Substitutions in a minibinder against ribosomal protein bL25

The target is large ribosomal subunit protein bL25.

Target sequence: MAFKFNAEVRTAQGKGASRRLRHNGQIPAIVYGGSEEPVSIILNHDELNNAQAHESFYSEVITLVVEGKEVAVKVQAMQRHPFKPKLVHIDFKRA

Starting binder sequence: MSEKEKLLKELKELREKFERQFREKYLLYKSGSKEKKKLYKKELIRIKRDFQRKYKKKSKRLVKDPISEAFKRRVNIFLDIAEIAIEKQ

Every structure and every change in binding described here comes from prediction, not from measurement.

Q: The starting design is the first running best. What does I77W, in the binder's third helix, do to it?

A: The modelled interaction gets much weaker. I77 rests against target V88 and H89, and with tryptophan there the binder cannot be placed reliably. The double ring is probably too bulky for this spot.

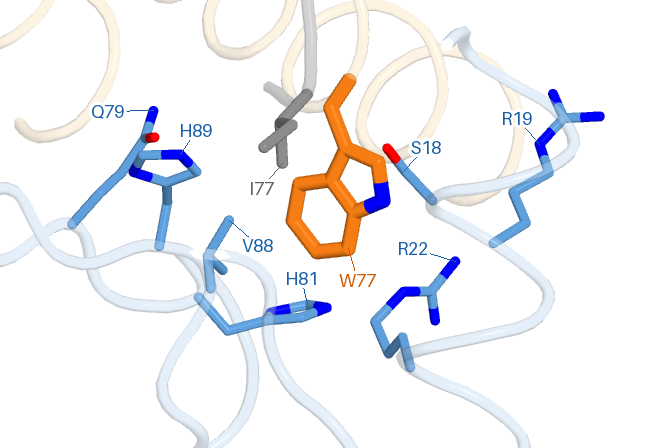
I77W among target residues including Q79, V88 and H89, with the old side chain in gray, the new one in orange and the target's residues in blue. In every panel, a dashed line is a polar contact in that particular model; only those that persist from model to model count as bonds in the text.

Q: How does D80A, a turn farther along that helix, compare?

A: It is far inferior by the score. D80 lies against target K15 and R19 and forms salt bridges with R19 and R22. Alanine cannot pair with these positive charges, which may be why no dependable binding arrangement emerges.

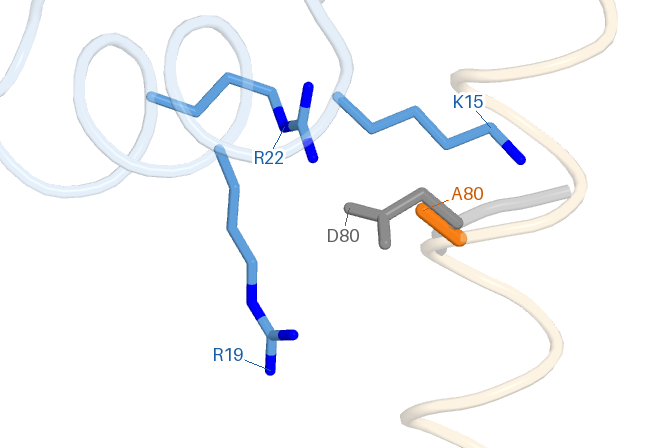
D80A beside target K15, R19 and R22.

Q: What follows from R73Y, also in the third helix?

A: The modelled interaction weakens. R73 touches target I30 and H89 and hydrogen-bonds to S40, although it sits near the like charge of target R10. Tyrosine removes that charge, yet the binder's placement becomes uncertain. A rigid ring may fit poorly here.

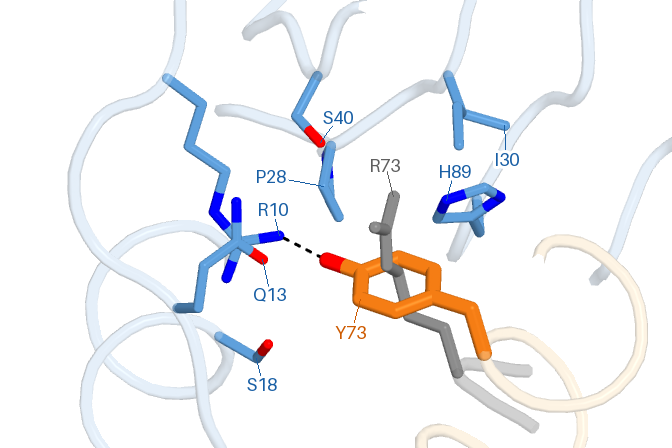
R73Y with target R10, I30, S40 and H89.

Q: In the binder's first helix, what is the effect of Y26E?

A: The variant is much inferior by the score. Y26 leans on F83 in a target loop, and the glutamate variant yields no trustworthy complex. A charged group is probably a poor partner for that nonpolar ring.

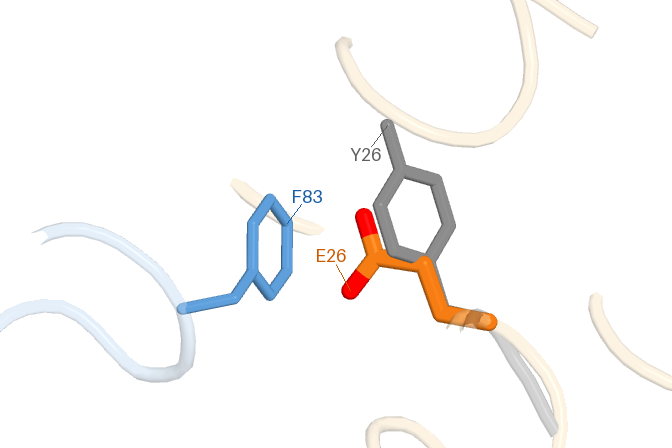
Y26E near target F83, with the variant laid onto the earlier design's pose.

Q: What about Y26V at the same position?

A: The modelled interaction gets much stronger, and this becomes the running best. Valine keeps the contact with target F83, while binder E83 gains a salt bridge to target R19. A compact nonpolar side chain may let the binder settle better than tyrosine does.

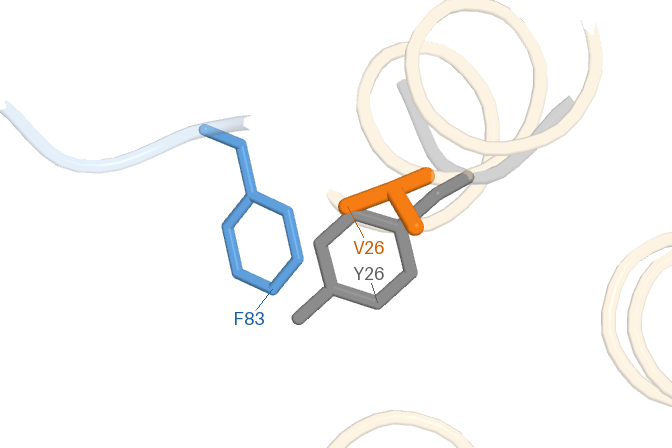
Y26V next to target F83.

Q: With V26 carried forward, how does R73L fare?

A: By the score it is far inferior. Arginine touches target I30 and H89 and now hydrogen-bonds to both S40 and H89, whereas leucine only grazes H89. Binder P66 and I67 also lose target Y32, and binder E83 loses its bridge to R19, suggesting a shift along the helix.

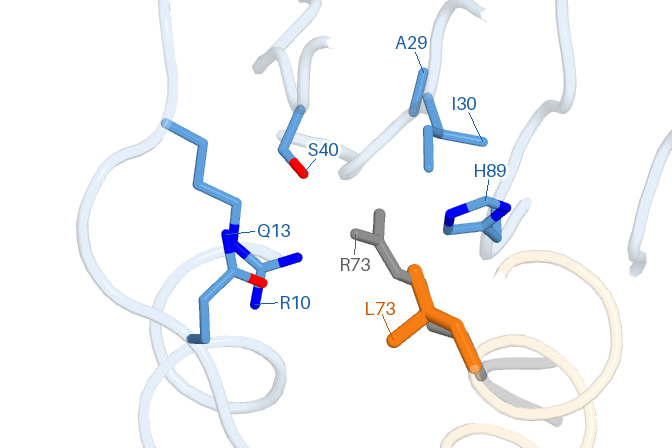
R73L with target R10, I30, S40 and H89.

Q: What happens with R74N at the neighbouring position?

A: A much weaker modelled interaction results. R74 lies along target Q79 and H89, makes a backbone hydrogen bond with Q79 and forms a salt bridge with D91. The variant has no reliable placement, perhaps because asparagine is too short to cover these strand residues.

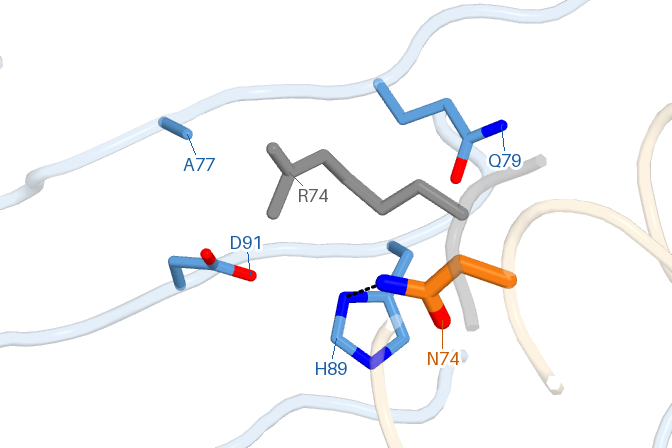
R74N facing target Q79, H89 and D91.

Q: How does the third-helix pair R73K/E83F compare with the running best?

A: It is greatly inferior by the score, and its docking is uncertain. Lysine keeps the charge but lacks the arginine head suited to hydrogen bonding with target S40 and H89. Phenylalanine cannot reproduce the salt bridges from binder E83 to target K15 and R19. Either substitution, or both, could be responsible.

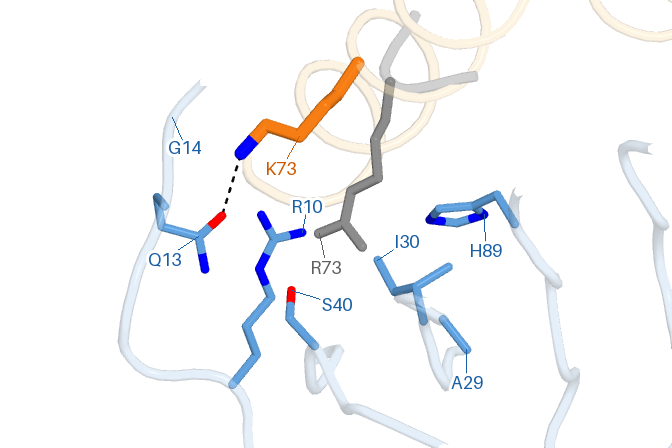
R73K among target R10, I30, S40 and H89.

Q: What does A70I do, earlier in the third helix?

A: It makes the modelled interaction much weaker. Alanine just brushes target I30, Y32 and D91. Isoleucine presses on I30 and Y32, but binder P66 and I67 lose Y32 and binder R73 loses I30. The larger side chain appears to prop its neighbours away from the target.

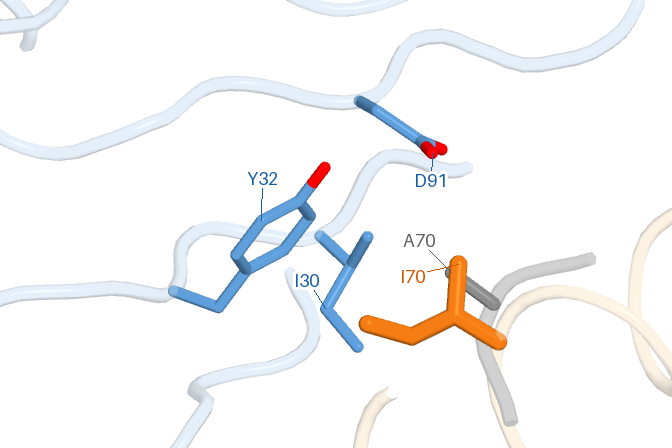
A70I against target I30, Y32 and D91.

Q: Near the end of that helix, what comes of I84E/A85F?

A: The pair is superior by the score and joins the running best. E84 keeps the contact that isoleucine has with target R19, adding a salt bridge to R22 and a hydrogen bond to H23. F85, like alanine, meets target F83, but offers more surface. Binder F22 and R23 pick up contact with target F83, and binder I81 with R22, while binder E83 loses its bridge to R19. Both substitutions look chemically suitable, and this step cannot divide the credit.

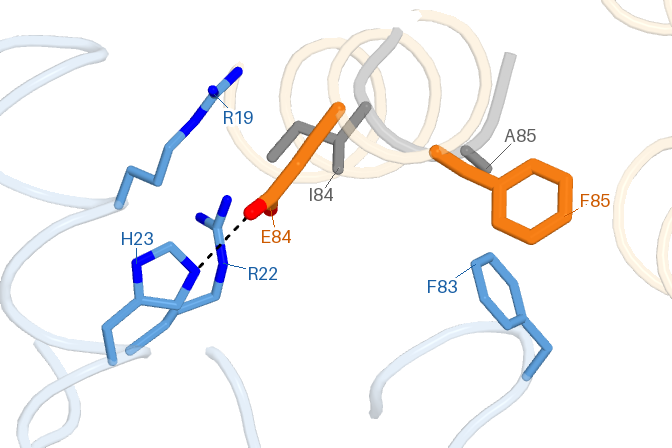
I84E/A85F with target R19, R22, H23 and F83.

Q: The running best now carries Y26V/I84E/A85F. What does adding R73T/R74M do?

A: The modelled interaction stays about the same, and the pair is not kept. T73 trades target I30, S40 and H89 for contact with P28 and R10, including a hydrogen bond to R10. M74 still lies along target Q79 and H89, without the backbone hydrogen bond or the D91 salt bridge. Other contacts shift both ways: binder A70 gains target I30, for example, while binder P66 loses Y32. The arginines can thus be replaced together, possibly because new contacts and less charge repulsion offset the losses.

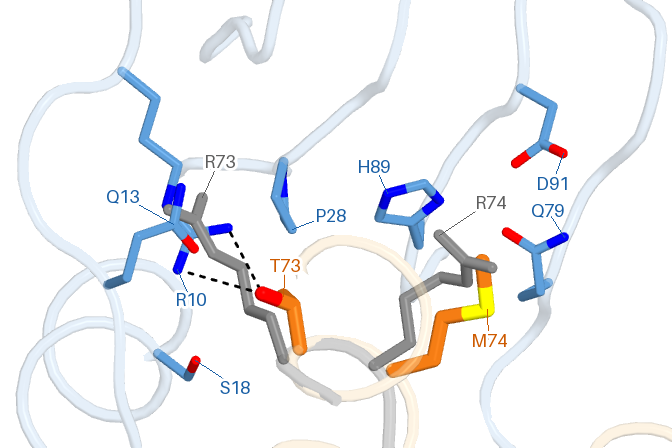
R73T/R74M with target R10, P28, Q79, H89 and D91, the old binder laid onto the new pose.

Q: How does D80E, which lengthens an acidic side chain, turn out?

A: The modelled interaction gets weaker. E80 keeps the salt bridge to target R22 and hydrogen-bonds to the backbone of G16, but gives up K15 and R19. Binder R23 loses target F83, binder E83 its bridge to K15, and binder E84 its bond to H23. Length seems to matter here as well as charge.

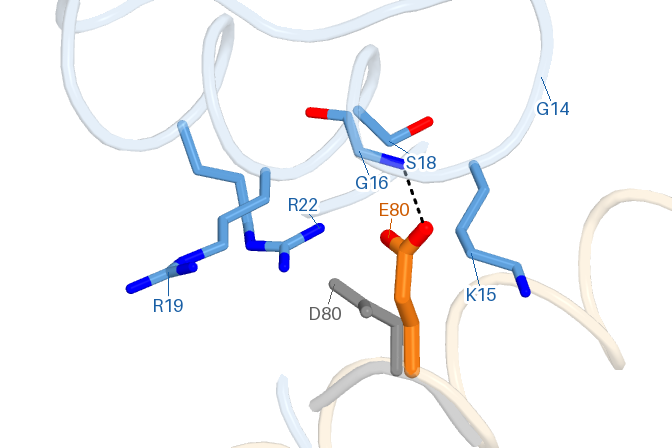
D80E beside target K15, G16, R19 and R22.

Q: What is the result of F78E/E84P, both in the third helix?

A: This variant is far inferior by the score, with no convincing bound arrangement. F78 ordinarily covers target P82, and E84 engages target R19, R22 and H23. Glutamate puts charge at a nonpolar contact, while proline removes an acid and may distort the helix. Their separate effects are unknown.

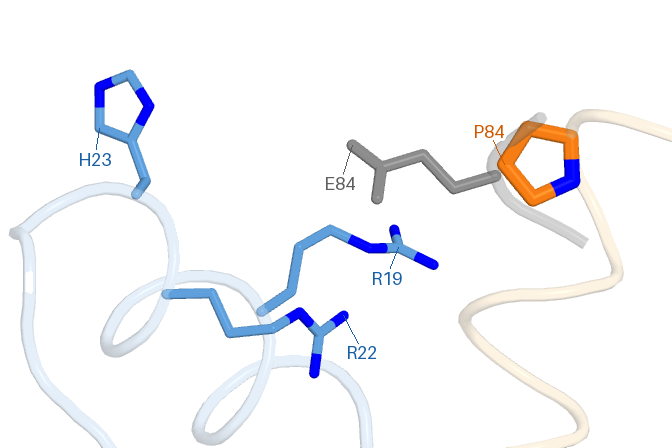
E84P near target R19, R22 and H23.

Q: Back in the first helix, how does R23M perform?

A: It is inferior by the score. Methionine touches target P82 and F83 just as arginine does, though binder F22 loses contact with F83. That loss may contribute, but the contacts at position 23 itself do not explain the result.

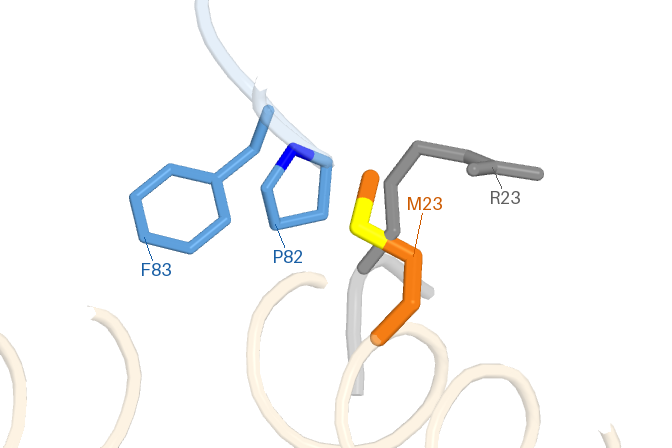
R23M alongside target P82 and F83.

Q: What does V26A/E87Q do, spanning the first and third helices?

A: Together they weaken the modelled interaction. A26 still reaches target F83, but Q87 has no lasting contact in place of the salt bridge from E87 to target R19. Binder R23 and I81 lose F83, although R23 gains a hydrogen bond to the backbone of target P82. Looser packing, the missing charge or both may account for it.

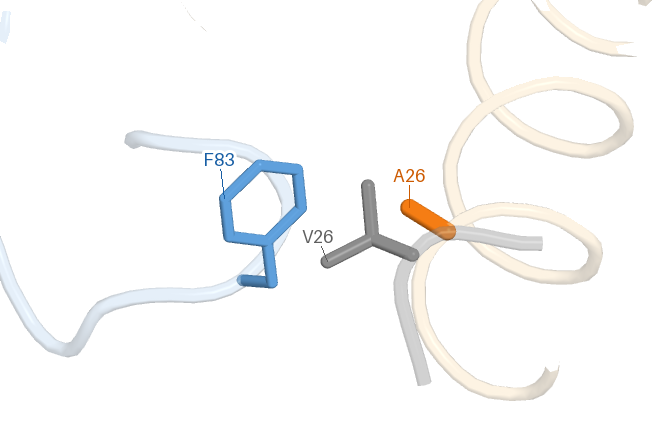
V26A next to target F83.

Q: How does F78L/A82V, in the third helix, compare?

A: The score is essentially unchanged, and the running best stands. Leucine takes over the contact with target P82, and binder position 82 has no consistent target contact as either alanine or valine. Binder R23 loses target P82 and F83, and binder I81 loses F83, at no evident net cost.

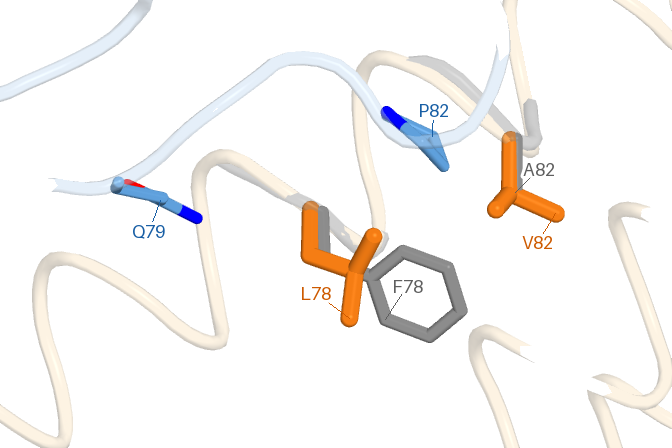
F78L/A82V with target Q79 and P82.

Q: What is the effect of R15K in the binder's first helix?

A: The modelled interaction gets stronger, and the substitution is carried forward. Arginine has no persistent target contact, while lysine only skims target Q79. Elsewhere, binder A70 settles against target Y32. These small differences do not clearly explain the gain.

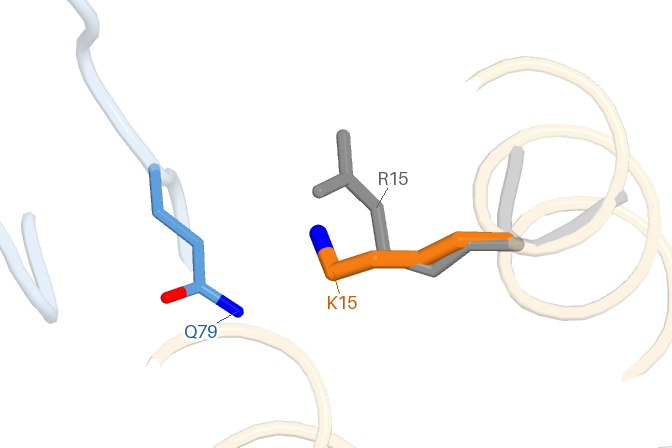
R15K near target Q79.

Q: On this running best, what happens with R74S/E84S in the third helix?

A: The design is far inferior by the score. S74 retains the backbone hydrogen bond with target Q79, but loses the packing against Q79 and H89 and the bridge to D91. S84 gives up target R22 and H23 and hardly reaches R19. Binder P66 also loses target P38, and binder I67 and A70 lose Y32. Serine may be too short at either site, though this step does not separate them.

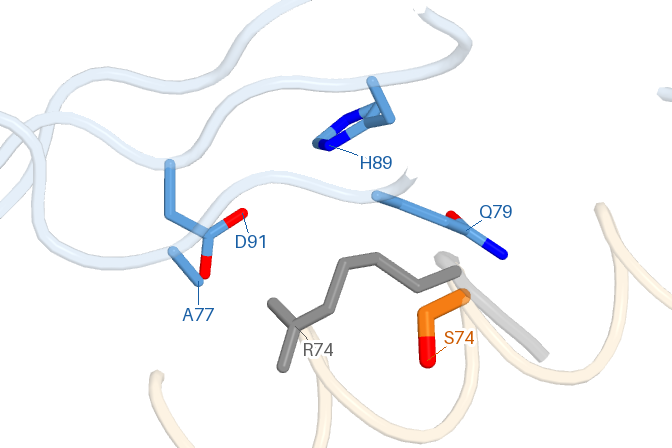
R74S facing target Q79, H89 and D91.

The overall best carries R15K/Y26V/I84E/A85F. It is far superior to the start by the score, and its interface is predicted with confidence.

Final binder sequence: MSEKEKLLKELKELKEKFERQFREKVLLYKSGSKEKKKLYKKELIRIKRDFQRKYKKKSKRLVKDPISEAFKRRVNIFLDIAEEFIEKQ

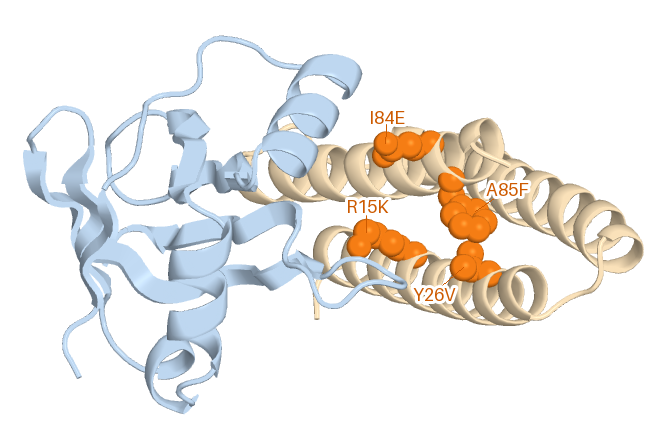
The whole final complex, with the target in pale blue, the binder in pale orange and the side chains that differ from the start as orange spheres.

The predictions favor a binder whose third helix presents acids to the target's basic K15, R19 and R22. Aspartate at binder position 80 has the clearest support, since both alanine and glutamate do worse. Binder E83, E84 and E87 add salt bridges, although these positions change only in paired substitutions.

Around target P82 and F83, the predictions favor nonpolar packing. Valine at binder position 26 is much preferred to tyrosine or glutamate, and binder F22, R23, F78, I81 and F85 complete the patch. Leucine at 78 is tolerated alongside A82V, whereas methionine at 23 is disfavored. Lysine is preferred to arginine at binder position 15, for unclear reasons.

Against the target's strands, the predictions favor a small A70, which leaves binder P66 and I67 on target Y32, and a medium-sized I77 on target V88 and H89. Binder position 74 appears to need a long side chain across target Q79 and H89. Arginines serve at 73 and 74, with the T73/M74 pair about equal. The changes to avoid, by these predictions, are added bulk at 70 or 77, tyrosine or leucine alone at 73, a short side chain at 74, an acid at 26 and the loss of aspartate at 80.